Engineer: The binder covers a strand and the neighbouring helices of a transposase IS200-like domain-containing protein, possibly just one domain of it. How does it sit there?

Target: MANTYIQLYVHIVFSVKARHALIPKRHKTELHQYITGIITKRKQKVIQINSMPDHIHILIGMTPGIALSDLVQSIKIGSTRFINRQGWIAGKFQWQEGFGAFSYSRSQLNTVAAYIENQEEHHSRQTFHEEYLEFLKRFNIPYDAKYVFDLEAPLESPRR

Starting 90-residue minibinder: DDEVERIFDALVGNSRLFSRRSRRRMRRSFRRSLRRNRRRARRAGIDPSDFRPTFEYRLREGGALYRIPLVIFANAGELQAALFIRRRRR

Predicted structure:
């Protein structure tokens, strides 16, 4: 076998930093188009993208040429500048530091893409925090509070 | 072996977020961890298809502390990975 090329299919997830500066629903299609442009400029393929006000899902086909963490940084920097420049929100938009990424086989792509497309329906019954924990469990990733996104987390609960 | 290292490089090992020195140290640490995990799996009689090496690296870069947990595992004969990067400023 002469070809040692790696094709990765990666589902990327990260959240907005502050609840007072969320992704406006009216502008999400324009945001998704802008982010698609960033990814395509880096010669990577967007398979599906969707967002909720507090987080974003991106499914990509990746090839060598840029590390995933560098690509995610480019997305965060470029989209942050874009959102703030548009004046869509009253405050300053920021993404939370860090991200989760989960790879899939080619045979799983249609299921994952449909999941991403239907985010509004999915979150009618589930928070992003709950969703993220389920991903960690599904992939057998050990976790604690340090690894879980804390979307302005319900404050460190005094009750715990 | 070579595929696992290529996945590591594609996800984080070739990242421009880190200096060349930091990348080299992280790659050396990853390779040591991979060898240790393979030895443990062989001693335990674990099927290579169930091999799930967990790697976590911590480093300071540019005034920030990074934690980089990475899991690479086989699923239906294909390698899959999960990566979580946390960054905290000092």
């Amino acid at each position: 076998m002469a070809n040692t090329y790696i094709q990765l299919y990666v589902h990327i997830v990260f959240s907005v930093k502050a609840r007072h500066a969320l992704i406006p629903k009216r502008h999400k299609t324009e945001l998704h188009q802008y982010i698609t442009g960033i990814i395509t400029k880096r010669k990577q393929k967007v398979i599906q993208i969707n967002s909720m006000p507090d987080h974003i899902h991106i499914l990509i086909g990746m090839t060598p040429g840029i590390a995933l963490s560098d690509l995610v940084q480019s997305i965060k920097i470029g989209s942050t500048r874009f959102i703030n420049r548009q004046g869509w929100i009253a405050g300053k938009f920021q993404w939370q530091e860090g991200f989760g990424a989960f790879s899939y086989s080619r045979s799983q792509l249609n299921t994952v893409a449909a999941y991403i497309e239907n985010q509004e329906e999915h979150h009618s019954r589930q928070t992003f925090h709950e969703e993220y924990l389920e991903f960690l469990k599904r992939f057998n990733i050990p976790y604690d509070a340090k690894y879980v996104f804390d979307l302005e987390a319900p404050l460190e609960s005094p009750r715990r | 072996d070579d595929e696992v290292e290529r996945i590591f490089d594609a996800l984080v090992g070739n990242s421009r977020l880190f200096s060349r020195r930091s990348r080299r140290r992280m790659r050396r640490s990853f390779r040591r961890s991979l060898r240790r995990n393979r030895r443990r799996a062989r001693r335990a009689g674990i099927d290579p298809s169930d091999f799930r090496p967990t790697f976590e690296y911590r480093l300071r870069e540019g005034g920030a502390l990074y934690r980089i947990p990475l899991v690479i595992f086989a699923n239906a004969g294909e390698l899959q990975a999960a990566l979580f990067i946390r960054r905290r400023r000092r």

Analyst: The binder's third strand pairs with target F99 to S103, and its side chains reach a hydrophobic patch around target F139 and I141. Its first helix and the following loop cover target I6 and L68 to Q73. All structures and binding outcomes here are computed predictions, not measurements.

Engineer: What do the binder substitutions E3D and R52I do?

Analyst: Together they rank lower than the start. E3, in the first helix, rests against target I6, while the shorter aspartate has no lasting contact. Loop residue 52 also loses its faint touch on target N140. Either change could be responsible.

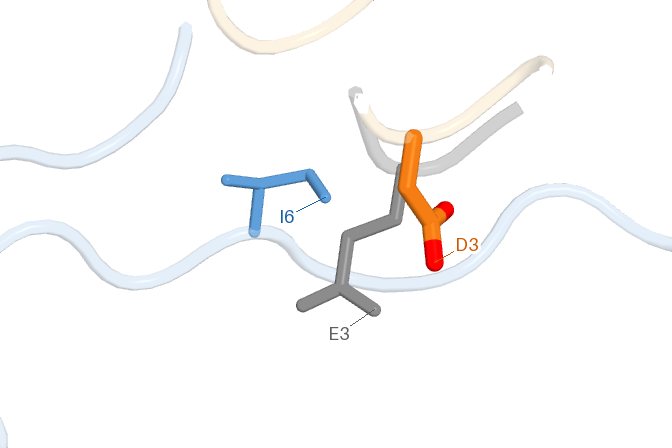
E3D beside target I6, with the old side chain gray, the new one orange and target residues blue. The close-ups each come from a single predicted structure, whose polar contacts are dashed; the description keeps to bonds found in a majority of the models.

Engineer: And R6E, a turn along that helix?

Analyst: The ranking is essentially unchanged. Arginine and glutamate both lie against target I6, which suggests that charge matters little to this nonpolar contact.

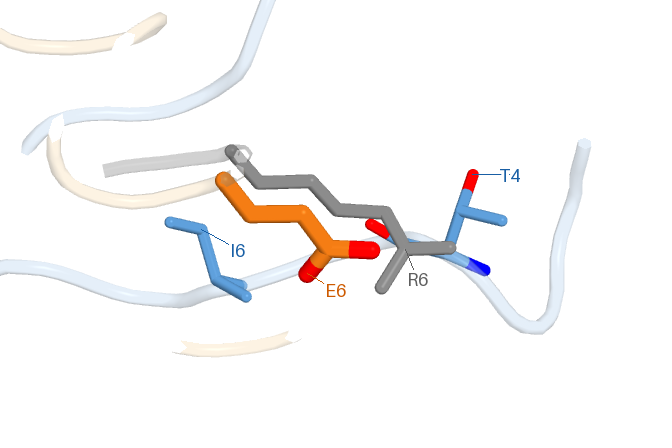
R6E with target T4 and I6.

Engineer: How about R67H with L83P?

Analyst: The pair is predicted to diminish binding greatly, and the model cannot place the binder reliably. In the starting design, second-strand R67 leans on target Y147, while third-strand L83 meets target F99 and pairs its backbone with A101. Proline has no amide hydrogen and fits strands poorly, so it is the likelier cause, though it is not tested alone.

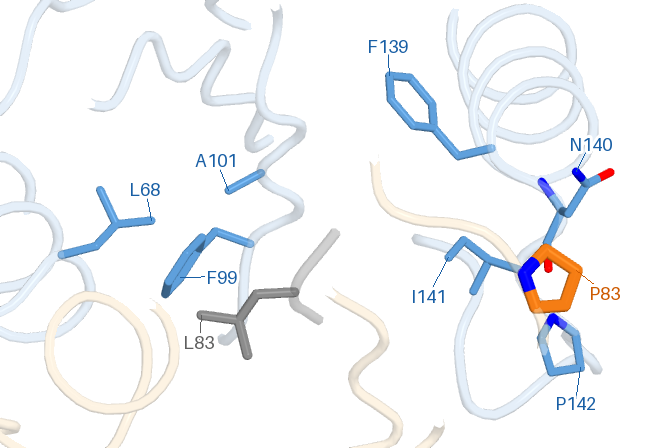
L83P laid onto the earlier design's pose, near target L68, F99 and A101.

Engineer: What comes of D9N and F73I?

Analyst: That variant is less likely to bind, by the model. Helix position 9 only grazes target A67 either way. On the second strand, F73 sits against target F139, which isoleucine hardly reaches, and binder Q80 loses its hydrogen bond to the target S103 backbone. These losses may contribute, but the substitutions cannot be separated.

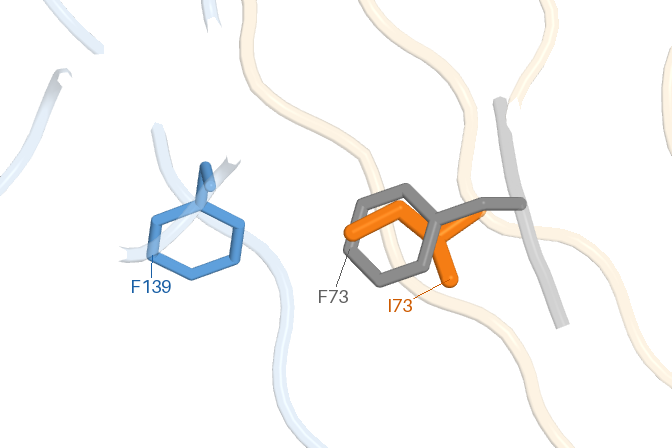
F73I beside target F139.

Engineer: What about Q80S, on the third strand?

Analyst: It ranks far lower, with no dependable binding arrangement. Q80 hydrogen-bonds to target Q108 and the S103 backbone, and lies against Y104. Serine is polar too, but probably too short to bridge those partners.

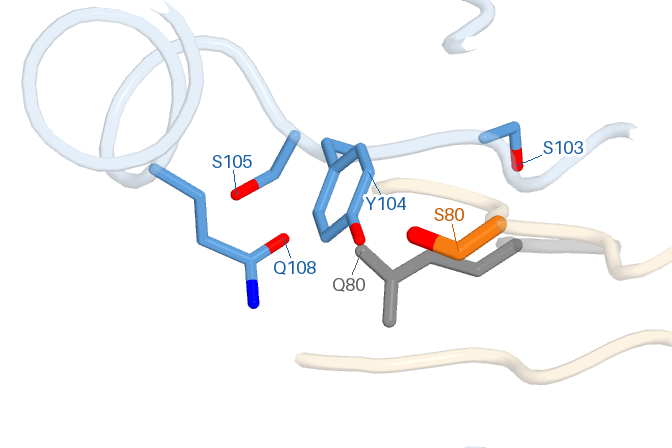
Q80S with target S103, Y104, S105 and Q108.

Engineer: The next step combines R6A and P69E. How does it fare?

Analyst: It is predicted to boost binding greatly and becomes the best design so far, so both substitutions carry forward. Alanine keeps the contact with target I6. On the second strand, P69 has no consistent partner, whereas E69 lies against target Y147. Binder E78 meanwhile leaves target S105. Removing proline may help the strand form, but neither substitution can claim the gain alone.

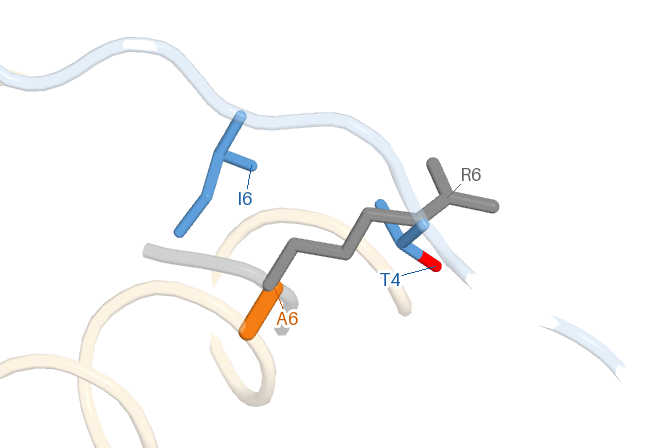
R6A with target T4 and I6.

Engineer: On that background, what about D9E and N14Y?

Analyst: They rank lower than the best design so far. Before and after, position 9 skims target A67, and loop position 14 skims A67 and D70. The contacts do not explain the drop.

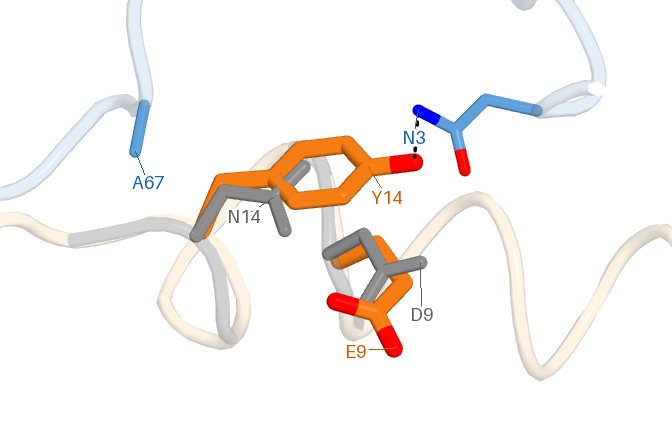
N14Y and D9E with target N3 and A67.

Engineer: What does L83F do?

Analyst: Predicted binding holds level, so leucine stays. Phenylalanine preserves both the contact with target F99 and the backbone pairing with A101. Nearby, target S69 gains a hydrogen bond from the backbone of binder L11 and loses one with binder S15. Either hydrophobic side chain seems to serve.

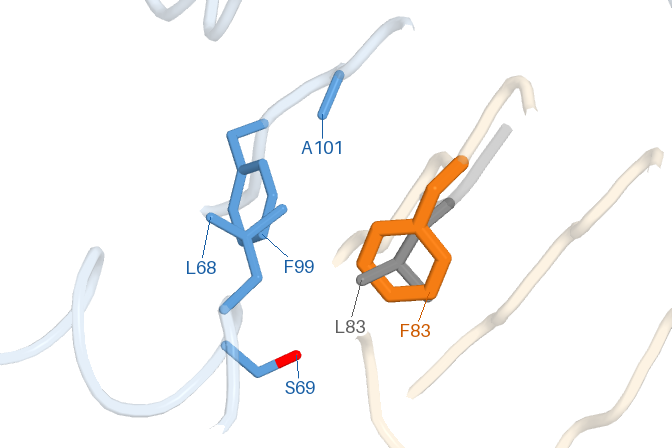
L83F with target L68, S69, F99 and A101.

Engineer: And R67M?

Analyst: The ranking hardly moves, and arginine remains. In the best design so far, R67 both lies against target Y147 and hydrogen-bonds to it. Methionine keeps only the packing, so that hydrogen bond appears dispensable.

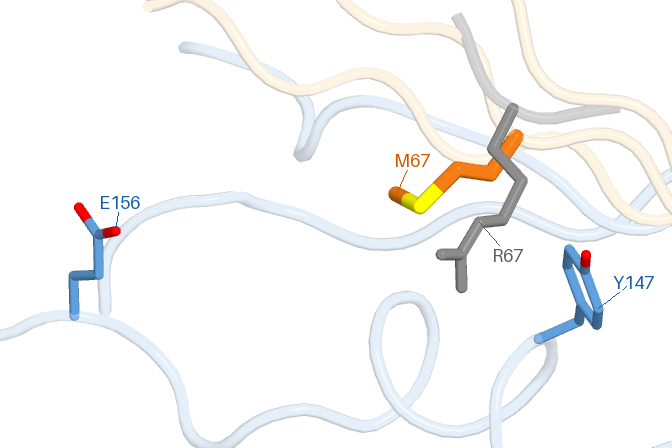
R67M with target Y147 and E156.

Engineer: How does I85M do, farther along the third strand?

Analyst: By the model, it is more likely to bind, and it becomes the best design so far. Methionine retains isoleucine's backbone pairing and side-chain contact with target F99, and also reaches target S69. Its longer, unbranched side chain plausibly fills the space between them better.

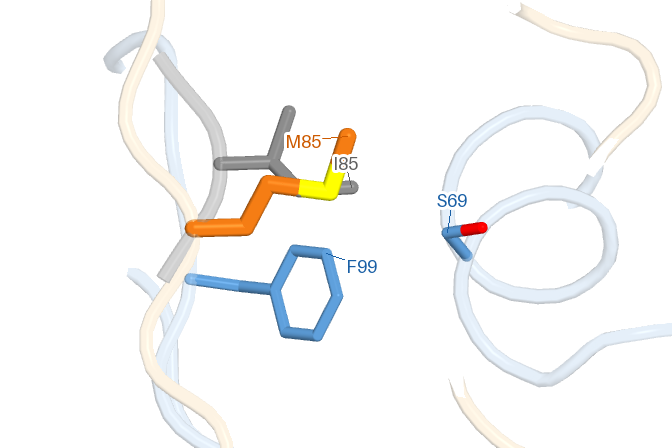
I85M with target S69 and F99.

Engineer: With M85 in place, what about V12I and L79P?

Analyst: The combination is predicted to diminish binding. Loop position 12 still just brushes target S69, as position 79 does target S103. Binder E69 gains contact with target Y147, but binder R67 comes near the like-charged target K146. That repulsion could hurt, as could proline near the start of the pairing strand.

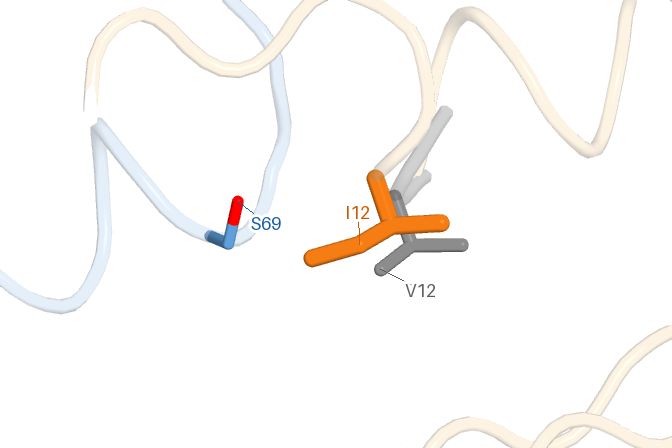
V12I beside target S69.

Engineer: What happens with N75Q, on the second strand?

Analyst: It ranks about the same and is not kept. Asparagine grazes target Q108, and glutamine also grazes F139 and N140 as the binder shifts. Binder E56 and E69 pick up target Y147, and R67 forms a salt bridge with target D150. However, binder L11, F73 and F84 lose target L8, F139 and L136, respectively. The gains and losses may cancel.

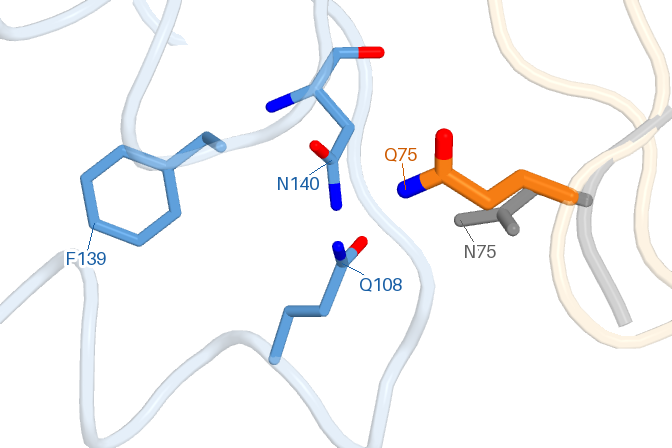
N75Q with target Q108, F139 and N140, the old binder laid onto the new pose.

Engineer: And T54I together with Q80A?

Analyst: This step ranks lower. Loop position 54 moves from target P142 to Y147, and alanine gives up Q80's hydrogen bonds to target S103 and Q108. The binder shifts, with F73 trading target F139 for P142, and F84 trading target G100 and I141 for F149. This fits the Q80S result, although T54I may contribute.

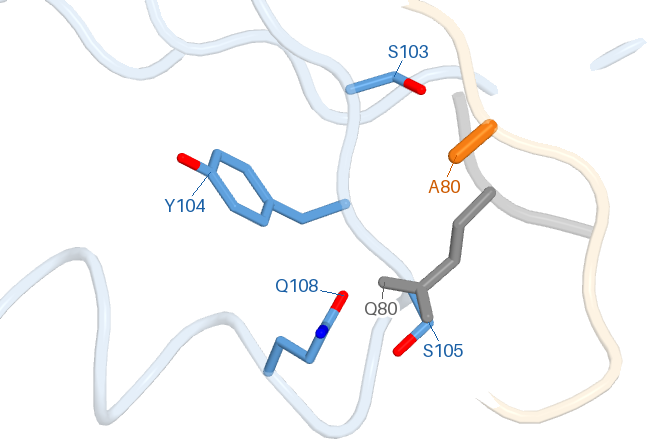
Q80A with target S103, Y104, S105 and Q108.

Engineer: What about A81R and A82R?

Analyst: The model makes this variant far less likely to bind and finds no convincing placement. A81 hydrogen-bonds through its backbone to target S103, and A82 nestles against target F102 and F139. Long, charged side chains probably crowd this close approach, though either might be enough.

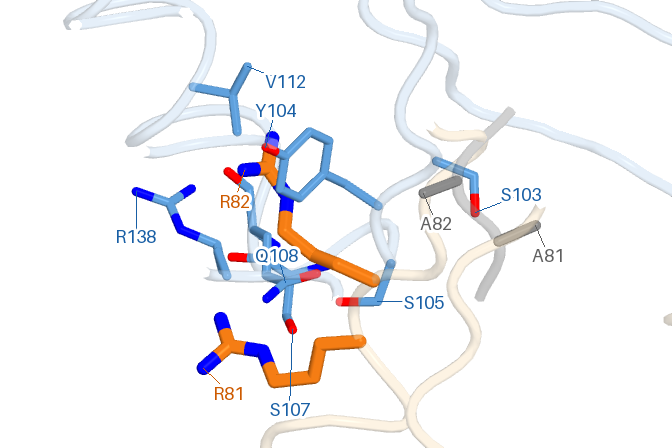
A82R and A81R laid onto the earlier design's pose, near target S103, Y104, Q108 and R138.

Engineer: How do E5V and R88Q fare?

Analyst: They leave the ranking much as it is, and neither is kept. Helix position 5 stays clear of the target, and position 88 loses only a marginal contact with target E97. Binder R86 gains target G98, while binder L17 slips off target S69. Both substituted positions look peripheral.

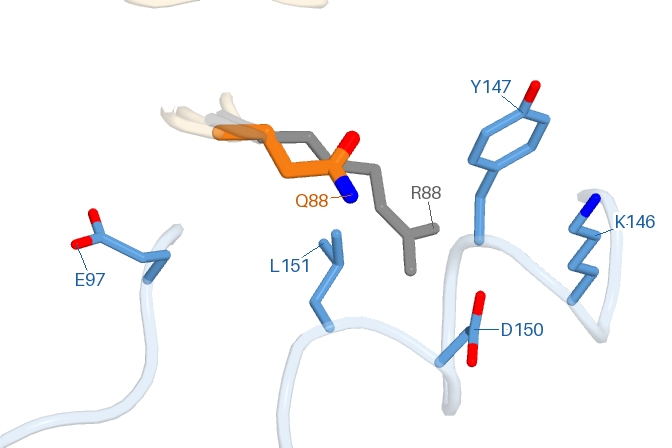
R88Q with target E97, K146, Y147, D150 and L151.

Engineer: And F73Y?

Analyst: Predicted binding is about equal, so phenylalanine stays. Tyrosine makes only glancing contact with target F139, much like isoleucine earlier. Loosening that contact therefore seems insufficient to explain the drop with D9N and F73I.

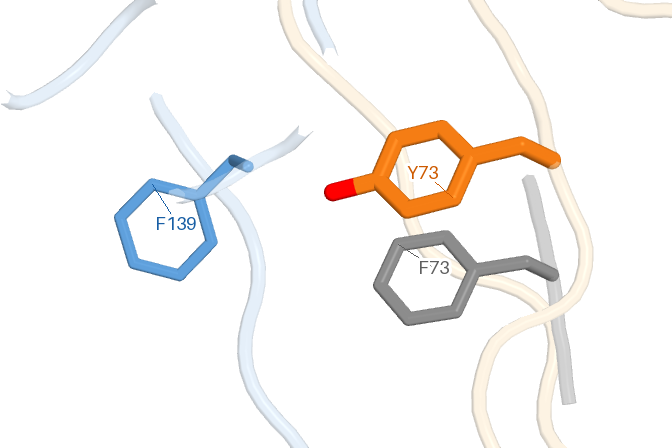
F73Y beside target F139.

Engineer: What comes of L11V with R86M?

Analyst: A lower rank. At the end of the first helix, valine still meets target L68 and bonds to S69, but loses leucine's contact with target L8 and the backbone bond to L68. Methionine lies against target E97 and G98, abandoning R86's packing and hydrogen bond with target Y147. Either loss could matter.

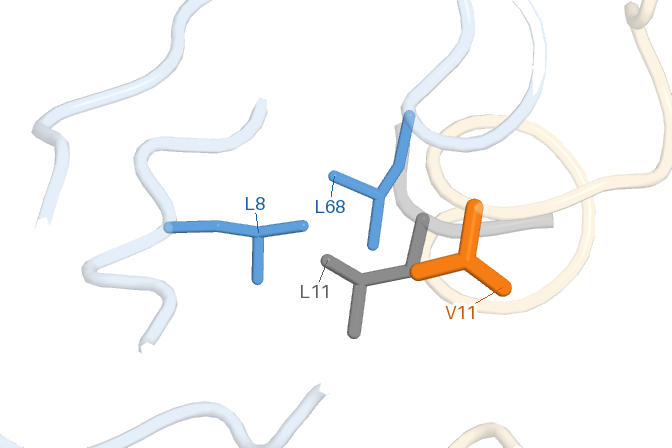
L11V with target L8 and L68.

Engineer: What does V12I do by itself?

Analyst: It makes no real difference to the ranking and is not kept. Both side chains just brush target S69. This points to L79P as the likely cause of the drop when the two are combined.

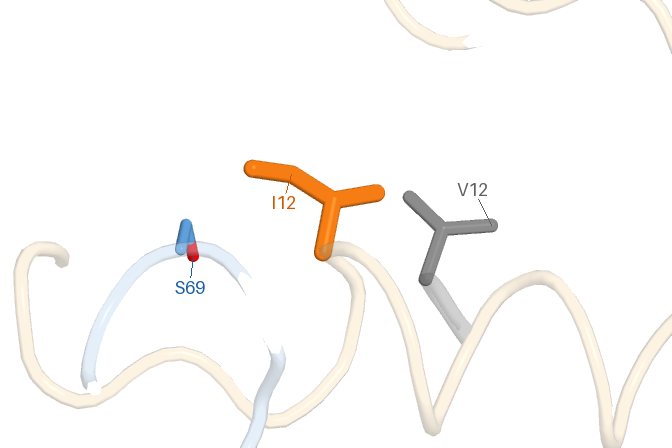
V12I on its own, beside target S69.

Engineer: Which design is best overall?

Analyst: The one carrying R6A, P69E and I85M. It ranks far higher than the start, and its interface is predicted with confidence. Here binder E69 rests on target I141 rather than Y147.

Final binder: DDEVEAIFDALVGNSRLFSRRSRRRMRRSFRRSLRRNRRRARRAGIDPSDFRPTFEYRLREGGALYRIELVIFANAGELQAALFMRRRRR

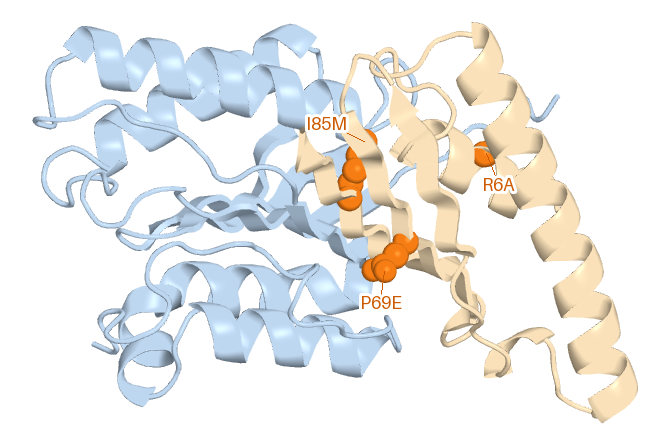
The final complex, with the target pale blue, the binder pale orange and side chains that differ from the start as orange spheres.

Engineer: So what does this target want from a binder?

Analyst: The predictions favor a strand whose positions 81, 83 and 85 pair with target S103, A101 and F99. Along it, they favor glutamine at 80 for its polar reach, small residues at 81 and 82, leucine or phenylalanine at 83, and methionine over isoleucine at 85. Binder F84 fills the hydrophobic patch of target F102, Y132, L136 and I141, while R87 and R89 form salt bridges with target E97, though none of these is varied.

Around that strand, the predictions favor A6 with E69, and keeping L11 and R86, each supported only as a pair. Either phenylalanine or tyrosine suits position 73. The changes to avoid, by the model, are shortening Q80, putting arginines at 81 and 82, and probably introducing proline into the pairing strand.